# Nanobody design against the putative mRNA interferase YoeB

A tryptophan near the N terminus marked this site on YoeB, a putative mRNA interferase from Ignavibacteria. All three CDR loops of the starting nanobody met it.

Target sequence: MWSNESLRQIKNIKKNQPDEQKYLQKIAALIEDIQKSPFKGLGKPEPLKHKYEGCWSRRINIQDRLIYKVEKKEIQIISILGHYN

Starting nanobody: EVQLVESGGGLVQPGGSLRLSCAASGSISHINRMAWYRQAPGKGRELVAGINFLDLTKYADSVKGRFTISRDNAKNTLYLQMNSLRPEDTAVYYCAFSGNRIRFGGAPDYWGQGTLVTVSS

Modelled complex:
């Protein structure tokens, strides 16, 4: 499930970024990989603390992270952190 | 609840073309992905083409360059343009939608009943 914030962020990326196709393709690949193996795989999965306690991250690039939460039967996309807030 | 209805299947000669349509009815707040799957007799169901809400597309290697997935801007209809059809494309074709849920394994939430495509002389 995409959060309202994550949907807003994705729409802004598509609207305003050069090379947005490559960036969005990376996000899609990370999500597909999370669906197969939520805690290991692409983008150096790491558990988060504090504000994002119970969430995980995958690296989109050097600066940006895809923040997600693993539920019983599904994945929640919480936010994209970094330059594309 | 969402219901998916495929149409456009039929009998066609090798080298011919067909356009499949999938109409969605019911109430969904958000669609993550729409896809076409196919199942030949005695074989498993395989992904043919997918398109997500960002218009990113994915194709099976066996159909690249021949099939084109598209959707209506109103987001209620999914299409598959099938060109240069081969006997190996003979299968039941299924429309499948993923709502806002992102399931493990990537399983779609909604399936149509299927439409038969037969490519034969």
């Amino acid at each position: 499930m995409w959060s309202n914030e994550s949907l807003r962020q994705i729409k802004n990326i598509k609207k305003n970024q050069p090379d947005e196709q490559k960036y969005l393709q990376k996000i899609a690949a990370l999500i597909e990989d999370i669906q197969k193996s939520p805690f290991k795989g692409l983008g150096k999965p790491e558990p988060l603390k504090h504000k994002y306690e119970g969430c995980w991250s995958r690296r989109i690039n050097i600066q940006d992270r895809l923040i997600y939460k693993v539920e019983k039967k599904e994945i929640q996309i919480i936010s994209i952190l970094g330059h594309y807030n | 609840e969402v219901q998916l209805v495929e149409s456009g299947g039929g009998l066609v000669q090798p080298g011919g073309s067909l356009r499949l349509s999938c109409a969605a009815s019911g109430s969904i707040s958000h669609i993550n992905r729409m896809a076409w799957y196919r199942q030949a007799p005695g074989k498993g169901r395989e992904l043919v083409a997918g398109i997500n809400f960002l218009d990113l597309t994915k194709y099976a290697d066996s159909v690249k360059g021949r099939f084109t997935i598209s959707r209506d801007n109103a987001k209620n209809t999914l299409y598959l343009q099938m060109n240069s059809l081969r006997p190996e494309d003979t299968a039941v074709y299924y429309c499948a939608f993923s709502g806002n849920r992102i399931r493990f394994g990537g399983a779609p939430d909604y399936w149509g009943q299927g439409t038969l495509v037969t490519v034969s002389s």

Structures and outcomes alike were computed, with each sequence change judged from a predicted interface rather than measured. Numbering is sequential along each chain and follows no antibody scheme. The starting nanobody was the first working design.

## CDR3 along the target's strand, and the CDR2 edge

In the first variant, I102L+F104Y, both substitutions lay in CDR3. Binder Ile102 had touched target Met1, Trp2, Gln35, Ile75 and Ile77, and binder Phe104 had touched target Pro38, Val70, Lys73, Glu74 and Ile75. The predicted interface was about as stable as before, so the working design stood. Leucine traded target Trp2 for Ile31, and tyrosine lost Glu74. Their backbones still hydrogen-bonded to Ile75 and Lys73, which probably explained the tolerance.

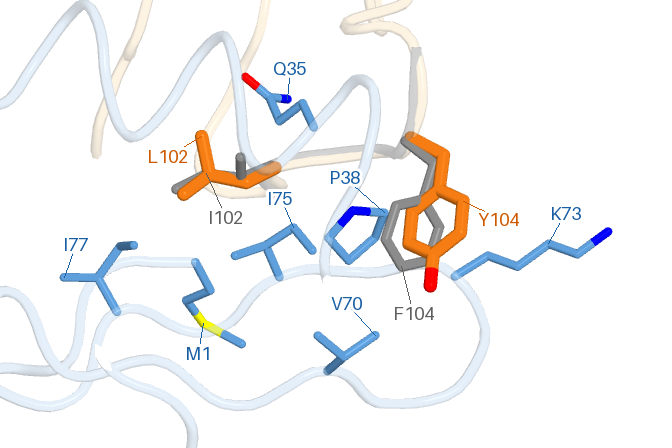
I102L+F104Y, with old side chains gray, new ones orange, and target residues including Gln35, Pro38 and Ile75 blue. Here and below, any dashes link polar atoms that lie close in one sampled model; the text follows the consensus of the predictions, so the two can differ.

I102V+G105S shortened the same isoleucine and replaced binder Gly105, whose backbone had bonded to that of target Gln35. The expected consequence was preserved binding, and neither substitution was kept. Valine reached only Gln35 and Ile75, serine made no lasting contact, and binder Asn32 lost its hydrogen bond to target Trp2. A new backbone bond from binder Asn100 to Trp2 may have compensated.

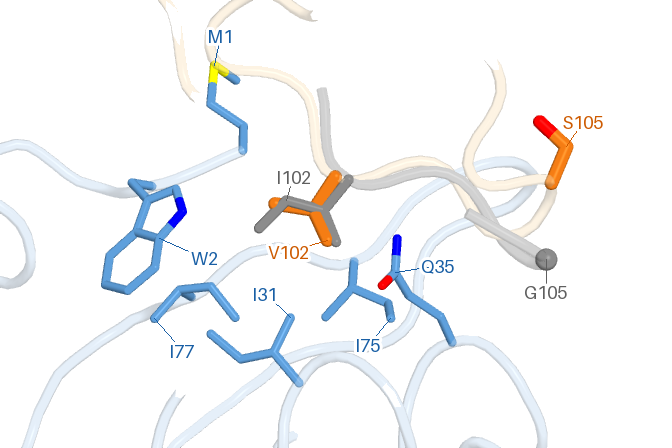
I102V+G105S beside target Trp2, Gln35 and Ile75.

L54H+G105E changed that glycine along with CDR2 Leu54, which had rested against target helix residues Ile10 and Leu24. When the pair was introduced, the modelled complex was far weaker. The nanobody could not be placed reliably. Either a polar ring on a hydrophobic patch or an acid at the backbone contact could have been responsible.

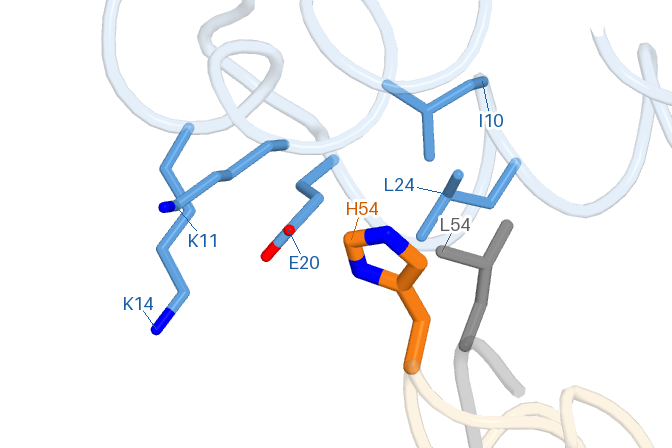
L54H near target Ile10, Lys14 and Leu24.

F104W enlarged the binder ring lying against target Pro38, Val70 and Ile75. With it in place, the target was predicted to be engaged worse than by the working design. Tryptophan kept those neighbors and bonded to the backbone of target Glu71 and Lys72, but the backbone bond to Lys73 vanished, as did binder Asn100's to target Met1. The extra bulk probably displaced the loop.

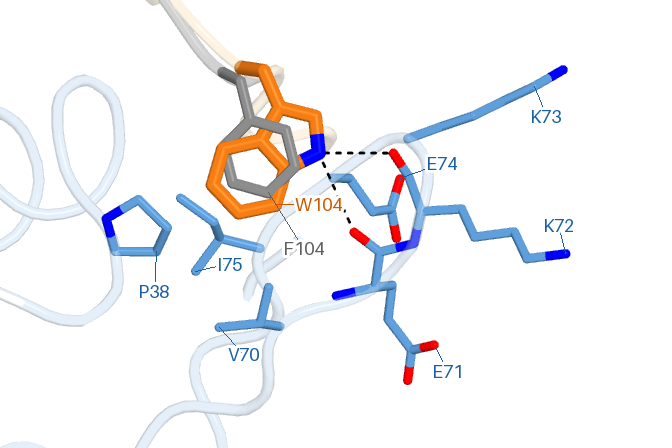
F104W among target Pro38, Glu71, Lys72 and Lys73.

F104D put an acid in place of the same ring. The computed interface was far less stable, with no dependable binding geometry. A short, charged side chain was presumably costly to bury among target Pro38, Val70 and Ile75.

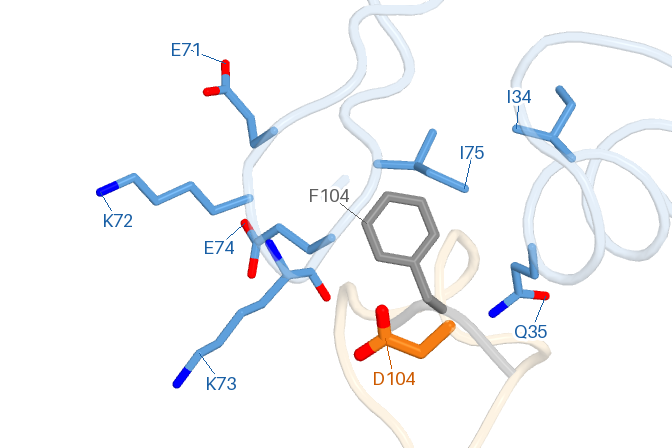
F104D overlaid on the earlier design's pose, near target Lys73, Glu74 and Ile75.

G105A added a methyl group where the binder's backbone met target Gln35. The predicted consequence was preserved binding, and glycine stayed. Alanine held no persistent contact, suggesting that this backbone bond was dispensable.

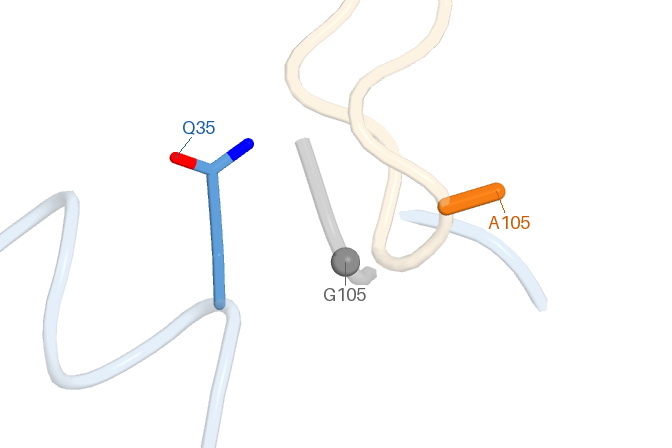
G105A beside target Gln35.

I102R+R103M replaced the binder's central isoleucine and Arg103, which had made a backbone hydrogen bond with target Gln35. The complex was predicted to be far weaker, and its arrangement was uncertain. A charge among target Trp2, Ile75 and Ile77 seemed the likelier cause, although the methionine's effect was not separated.

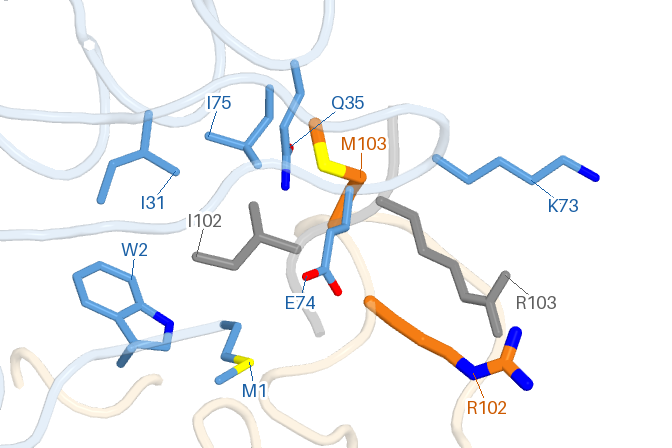
I102R+R103M with target Trp2, Gln35, Glu74 and Ile75.

R101H+G106L altered binder Arg101, which had formed a salt bridge with target Glu74, and binder Gly106, which had only grazed target Gln35. In the model, the target was engaged about as well as by the working design, which was retained. Histidine hydrogen-bonded to Glu74, and leucine reached target Glu32, Gln35 and Lys36. Binder Asn100 lost its bonds to target Met1 and Trp2, perhaps offsetting the gains.

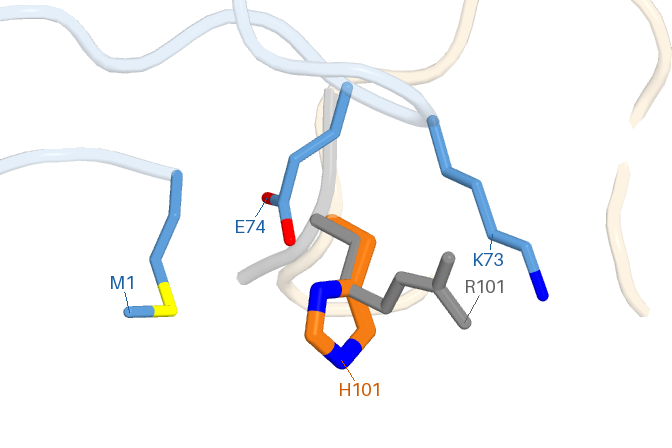
R101H near target Met1, Lys73 and Glu74.

I102R+G105I placed arginine at the binder position facing target Ile75 and Ile77, and a branched residue at the glycine bonded to target Gln35. The modelled interface was far less stable, and no clear placement emerged. The recurrence of Arg102 pointed toward buried charge, though bulk at 105 could also have mattered.

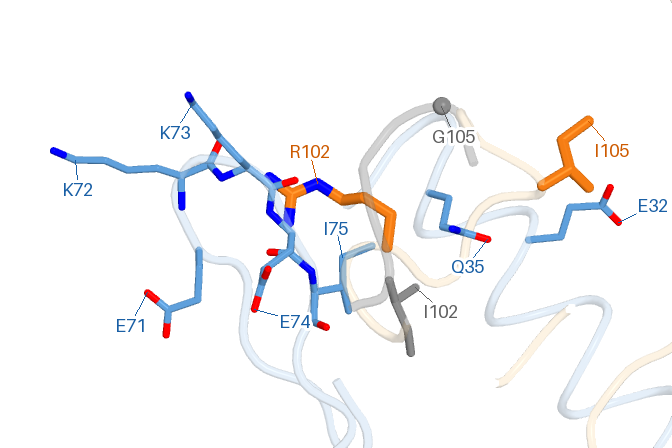
I102R+G105I overlaid on the earlier design's pose, near target Glu32, Gln35 and Ile75.

F104I exchanged the binder ring spanning target Pro38, Val70 and Lys73 through Ile75 for a smaller aliphatic group. The expected consequence was strengthened binding, and this became the working design. Isoleucine gave up target Val70 and Glu74 but kept Pro38, Lys73, Ile75 and the backbone bond. The contacts alone did not explain the gain; a compact hydrophobe may have fitted with less strain.

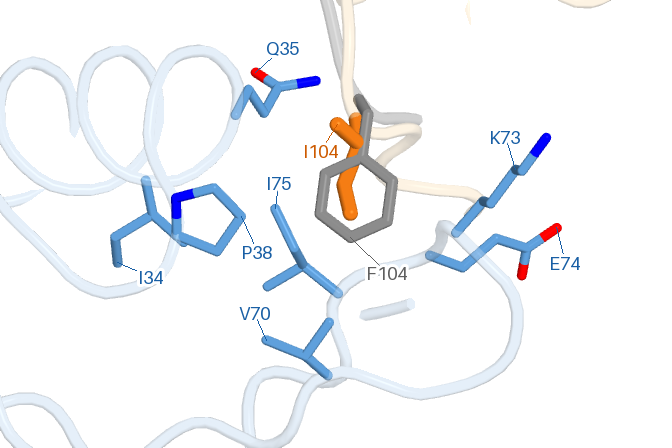
F104I among target Pro38, Val70, Lys73 and Ile75.

## The helical face, Trp2 and the adjoining CDR3 contacts

L54V+I102D shortened binder Leu54, by then touching only target Leu24, and made an acid of the binder isoleucine beside target Trp2 and Ile75. With both introduced, the computed complex was far weaker and had no trustworthy geometry. Aspartate in hydrophobic surroundings was the probable cause, but the valine was not tested alone.

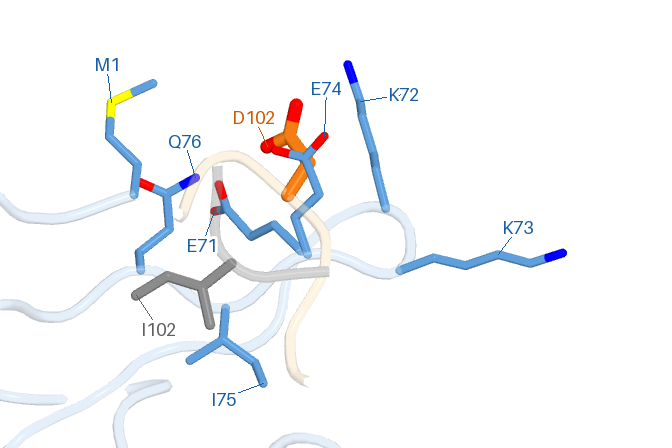
I102D overlaid on the earlier design's pose, near target Met1, Glu74 and Ile75.

N100F replaced the CDR3 asparagine that had hydrogen-bonded to the backbone of target Met1 and Trp2. Predicted engagement was far worse than with the working design. Phenylalanine merely brushed target Met1, Trp2 and Leu7, and binder Asn32 lost its bond to Trp2. The position apparently called for a small polar group able to pair with backbone.

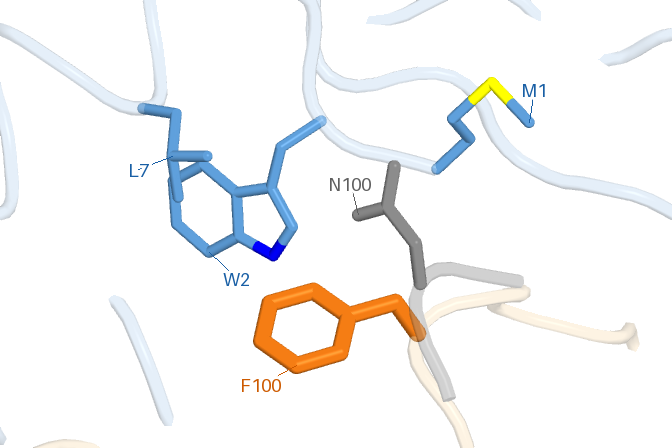
N100F beside target Met1, Trp2 and Leu7.

L54T+R103Y changed the binder leucine against target Leu24 and the binder arginine bonded to target Gln35. The predicted interface was more stable, and both substitutions were carried forward. Threonine touched target Leu24 and Gln25 and made a backbone bond with Gln21, while tyrosine kept the Gln35 bond and lay against target Glu74.

Binder Phe53 also gained contact with target Ala28 and a backbone bond with Lys15. This reseating may have outweighed binder Asn100's loss of target Met1 and the approach of binder Arg71 to the like-charged Lys15. Neither substitution could be credited alone.

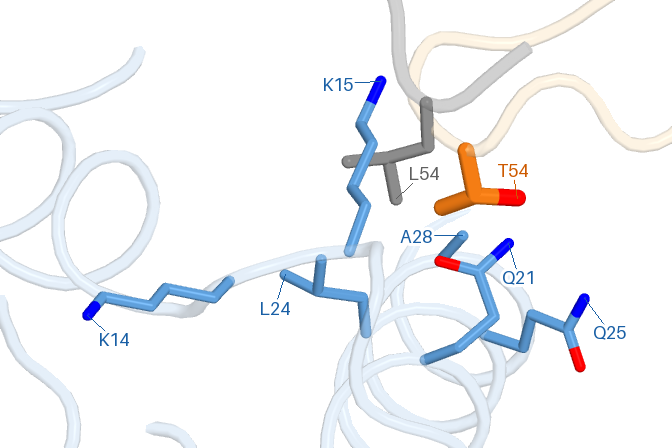
L54T near target Gln21, Leu24 and Gln25.

I102V+Y103G trimmed binder Ile102, then touching target Trp2, Ile31, Gln35, Ile75 and Ile77, and removed the binder ring beside target Glu74. The computed consequence was greatly weakened binding, without a credible placement. Since valine had been tolerated earlier, a glycine that loosened the loop was the stronger suspect, though the background had changed.

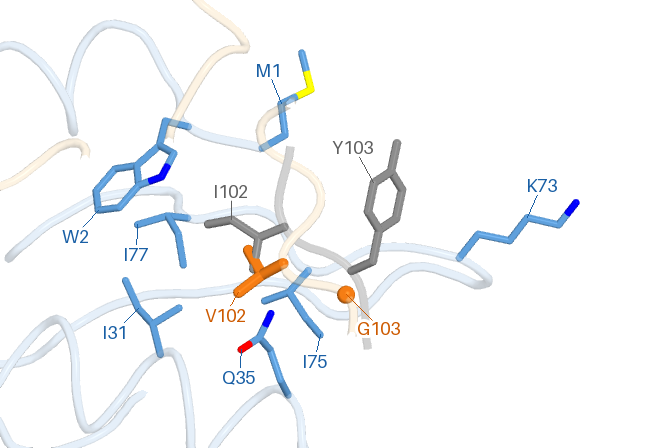
I102V+Y103G with target Ile31, Gln35 and Ile75.

F53Y added a hydroxyl to the CDR2 ring that touched target Trp2 and Ala28. When it was introduced, the modelled complex was far weaker. Tyrosine found no consistent partner, and binder His30, Asn32 and Thr54 lost interactions with target Leu7, Trp2 and Gln25, respectively. The site probably lacked room or a bonding partner for the hydroxyl.

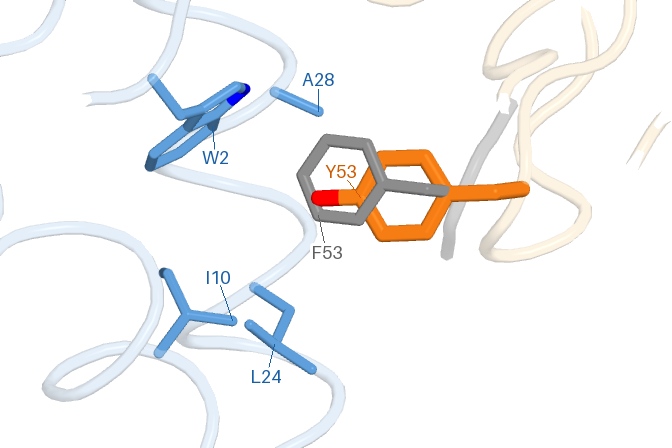
F53Y among target Trp2, Ile10, Leu24 and Ala28.

## The CDR3 tip beside Pro38 and Lys73

Y103W+I104L enlarged the binder ring against target Glu74 and shifted the branch point of the binder residue touching target Pro38, Lys73 and Ile75. The target was predicted to be engaged better than by the working design, and both substitutions were adopted. Tryptophan added contact with Lys73 and leucine with target Gln35, while their backbone bonds persisted. Broader packing from either or both plausibly accounted for the gain.

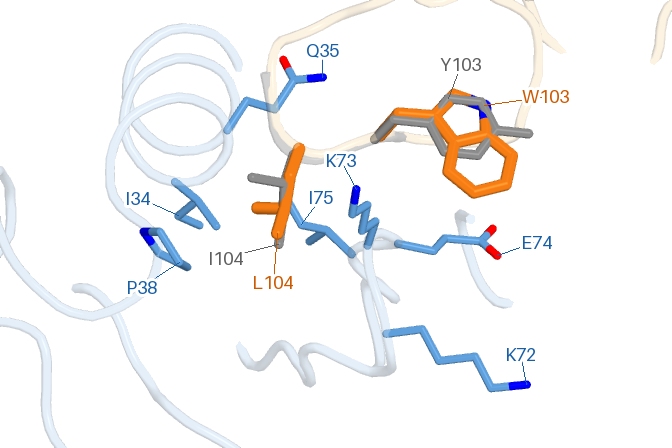
Y103W+I104L beside target Gln35, Pro38, Lys73 and Glu74.

L104S+G106D replaced that leucine, seated against target Gln35, Pro38, Lys73 and Ile75, and the binder glycine skimming Gln35. The computed interface was far less stable, with no settled arrangement. Lost hydrophobic packing was a likely reason, and the new acid may also have been repelled by target Glu32.

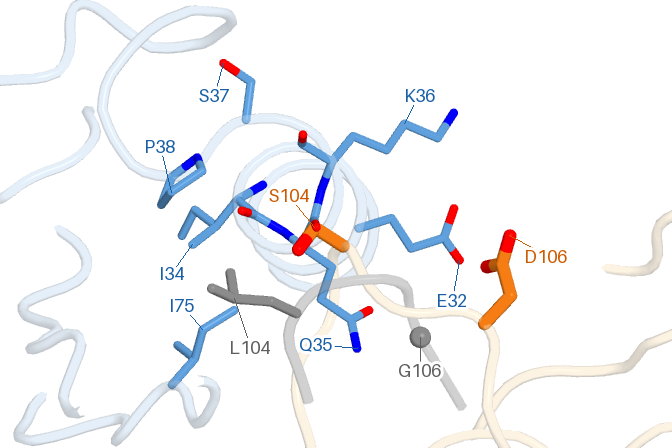
L104S+G106D overlaid on the earlier design's pose, near target Glu32, Gln35 and Pro38.

## The whole interface

The best design carried L54T+R103W+F104L relative to the start. Its predicted binding was far better, and its interface was modelled with confidence.

Final nanobody: EVQLVESGGGLVQPGGSLRLSCAASGSISHINRMAWYRQAPGKGRELVAGINFTDLTKYADSVKGRFTISRDNAKNTLYLQMNSLRPEDTAVYYCAFSGNRIWLGGAPDYWGQGTLVTVSS

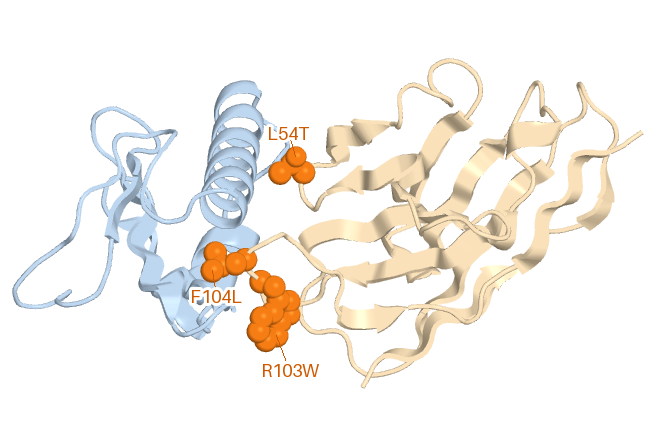
The final complex, with the target pale blue, the binder pale orange, and the side chains changed by L54T+R103W+F104L as orange spheres.

The predictions favored a CDR3 held by backbone bonds to target Gln35, Lys73 and Ile75, with aliphatic side chains at binder positions 102 and 104. Isoleucine suited 102, while isoleucine or leucine suited 104. An aromatic at 103 beside target Glu74 and threonine at 54 against the helices were also favored, though only within paired substitutions. Binder Asn32, Phe53 and Asn100 held target Trp2, and the models preferred the plain ring at 53 and the small amide at 100. Binder position 105 accepted small residues, and His101 with Leu106 was neutral.

The predictions disfavored tryptophan or aspartate at 104, tyrosine at 53 and phenylalanine at 100. On the less direct evidence of paired substitutions, they also argued against charge at 102, glycine at 103, serine at 104 and large side chains at 105.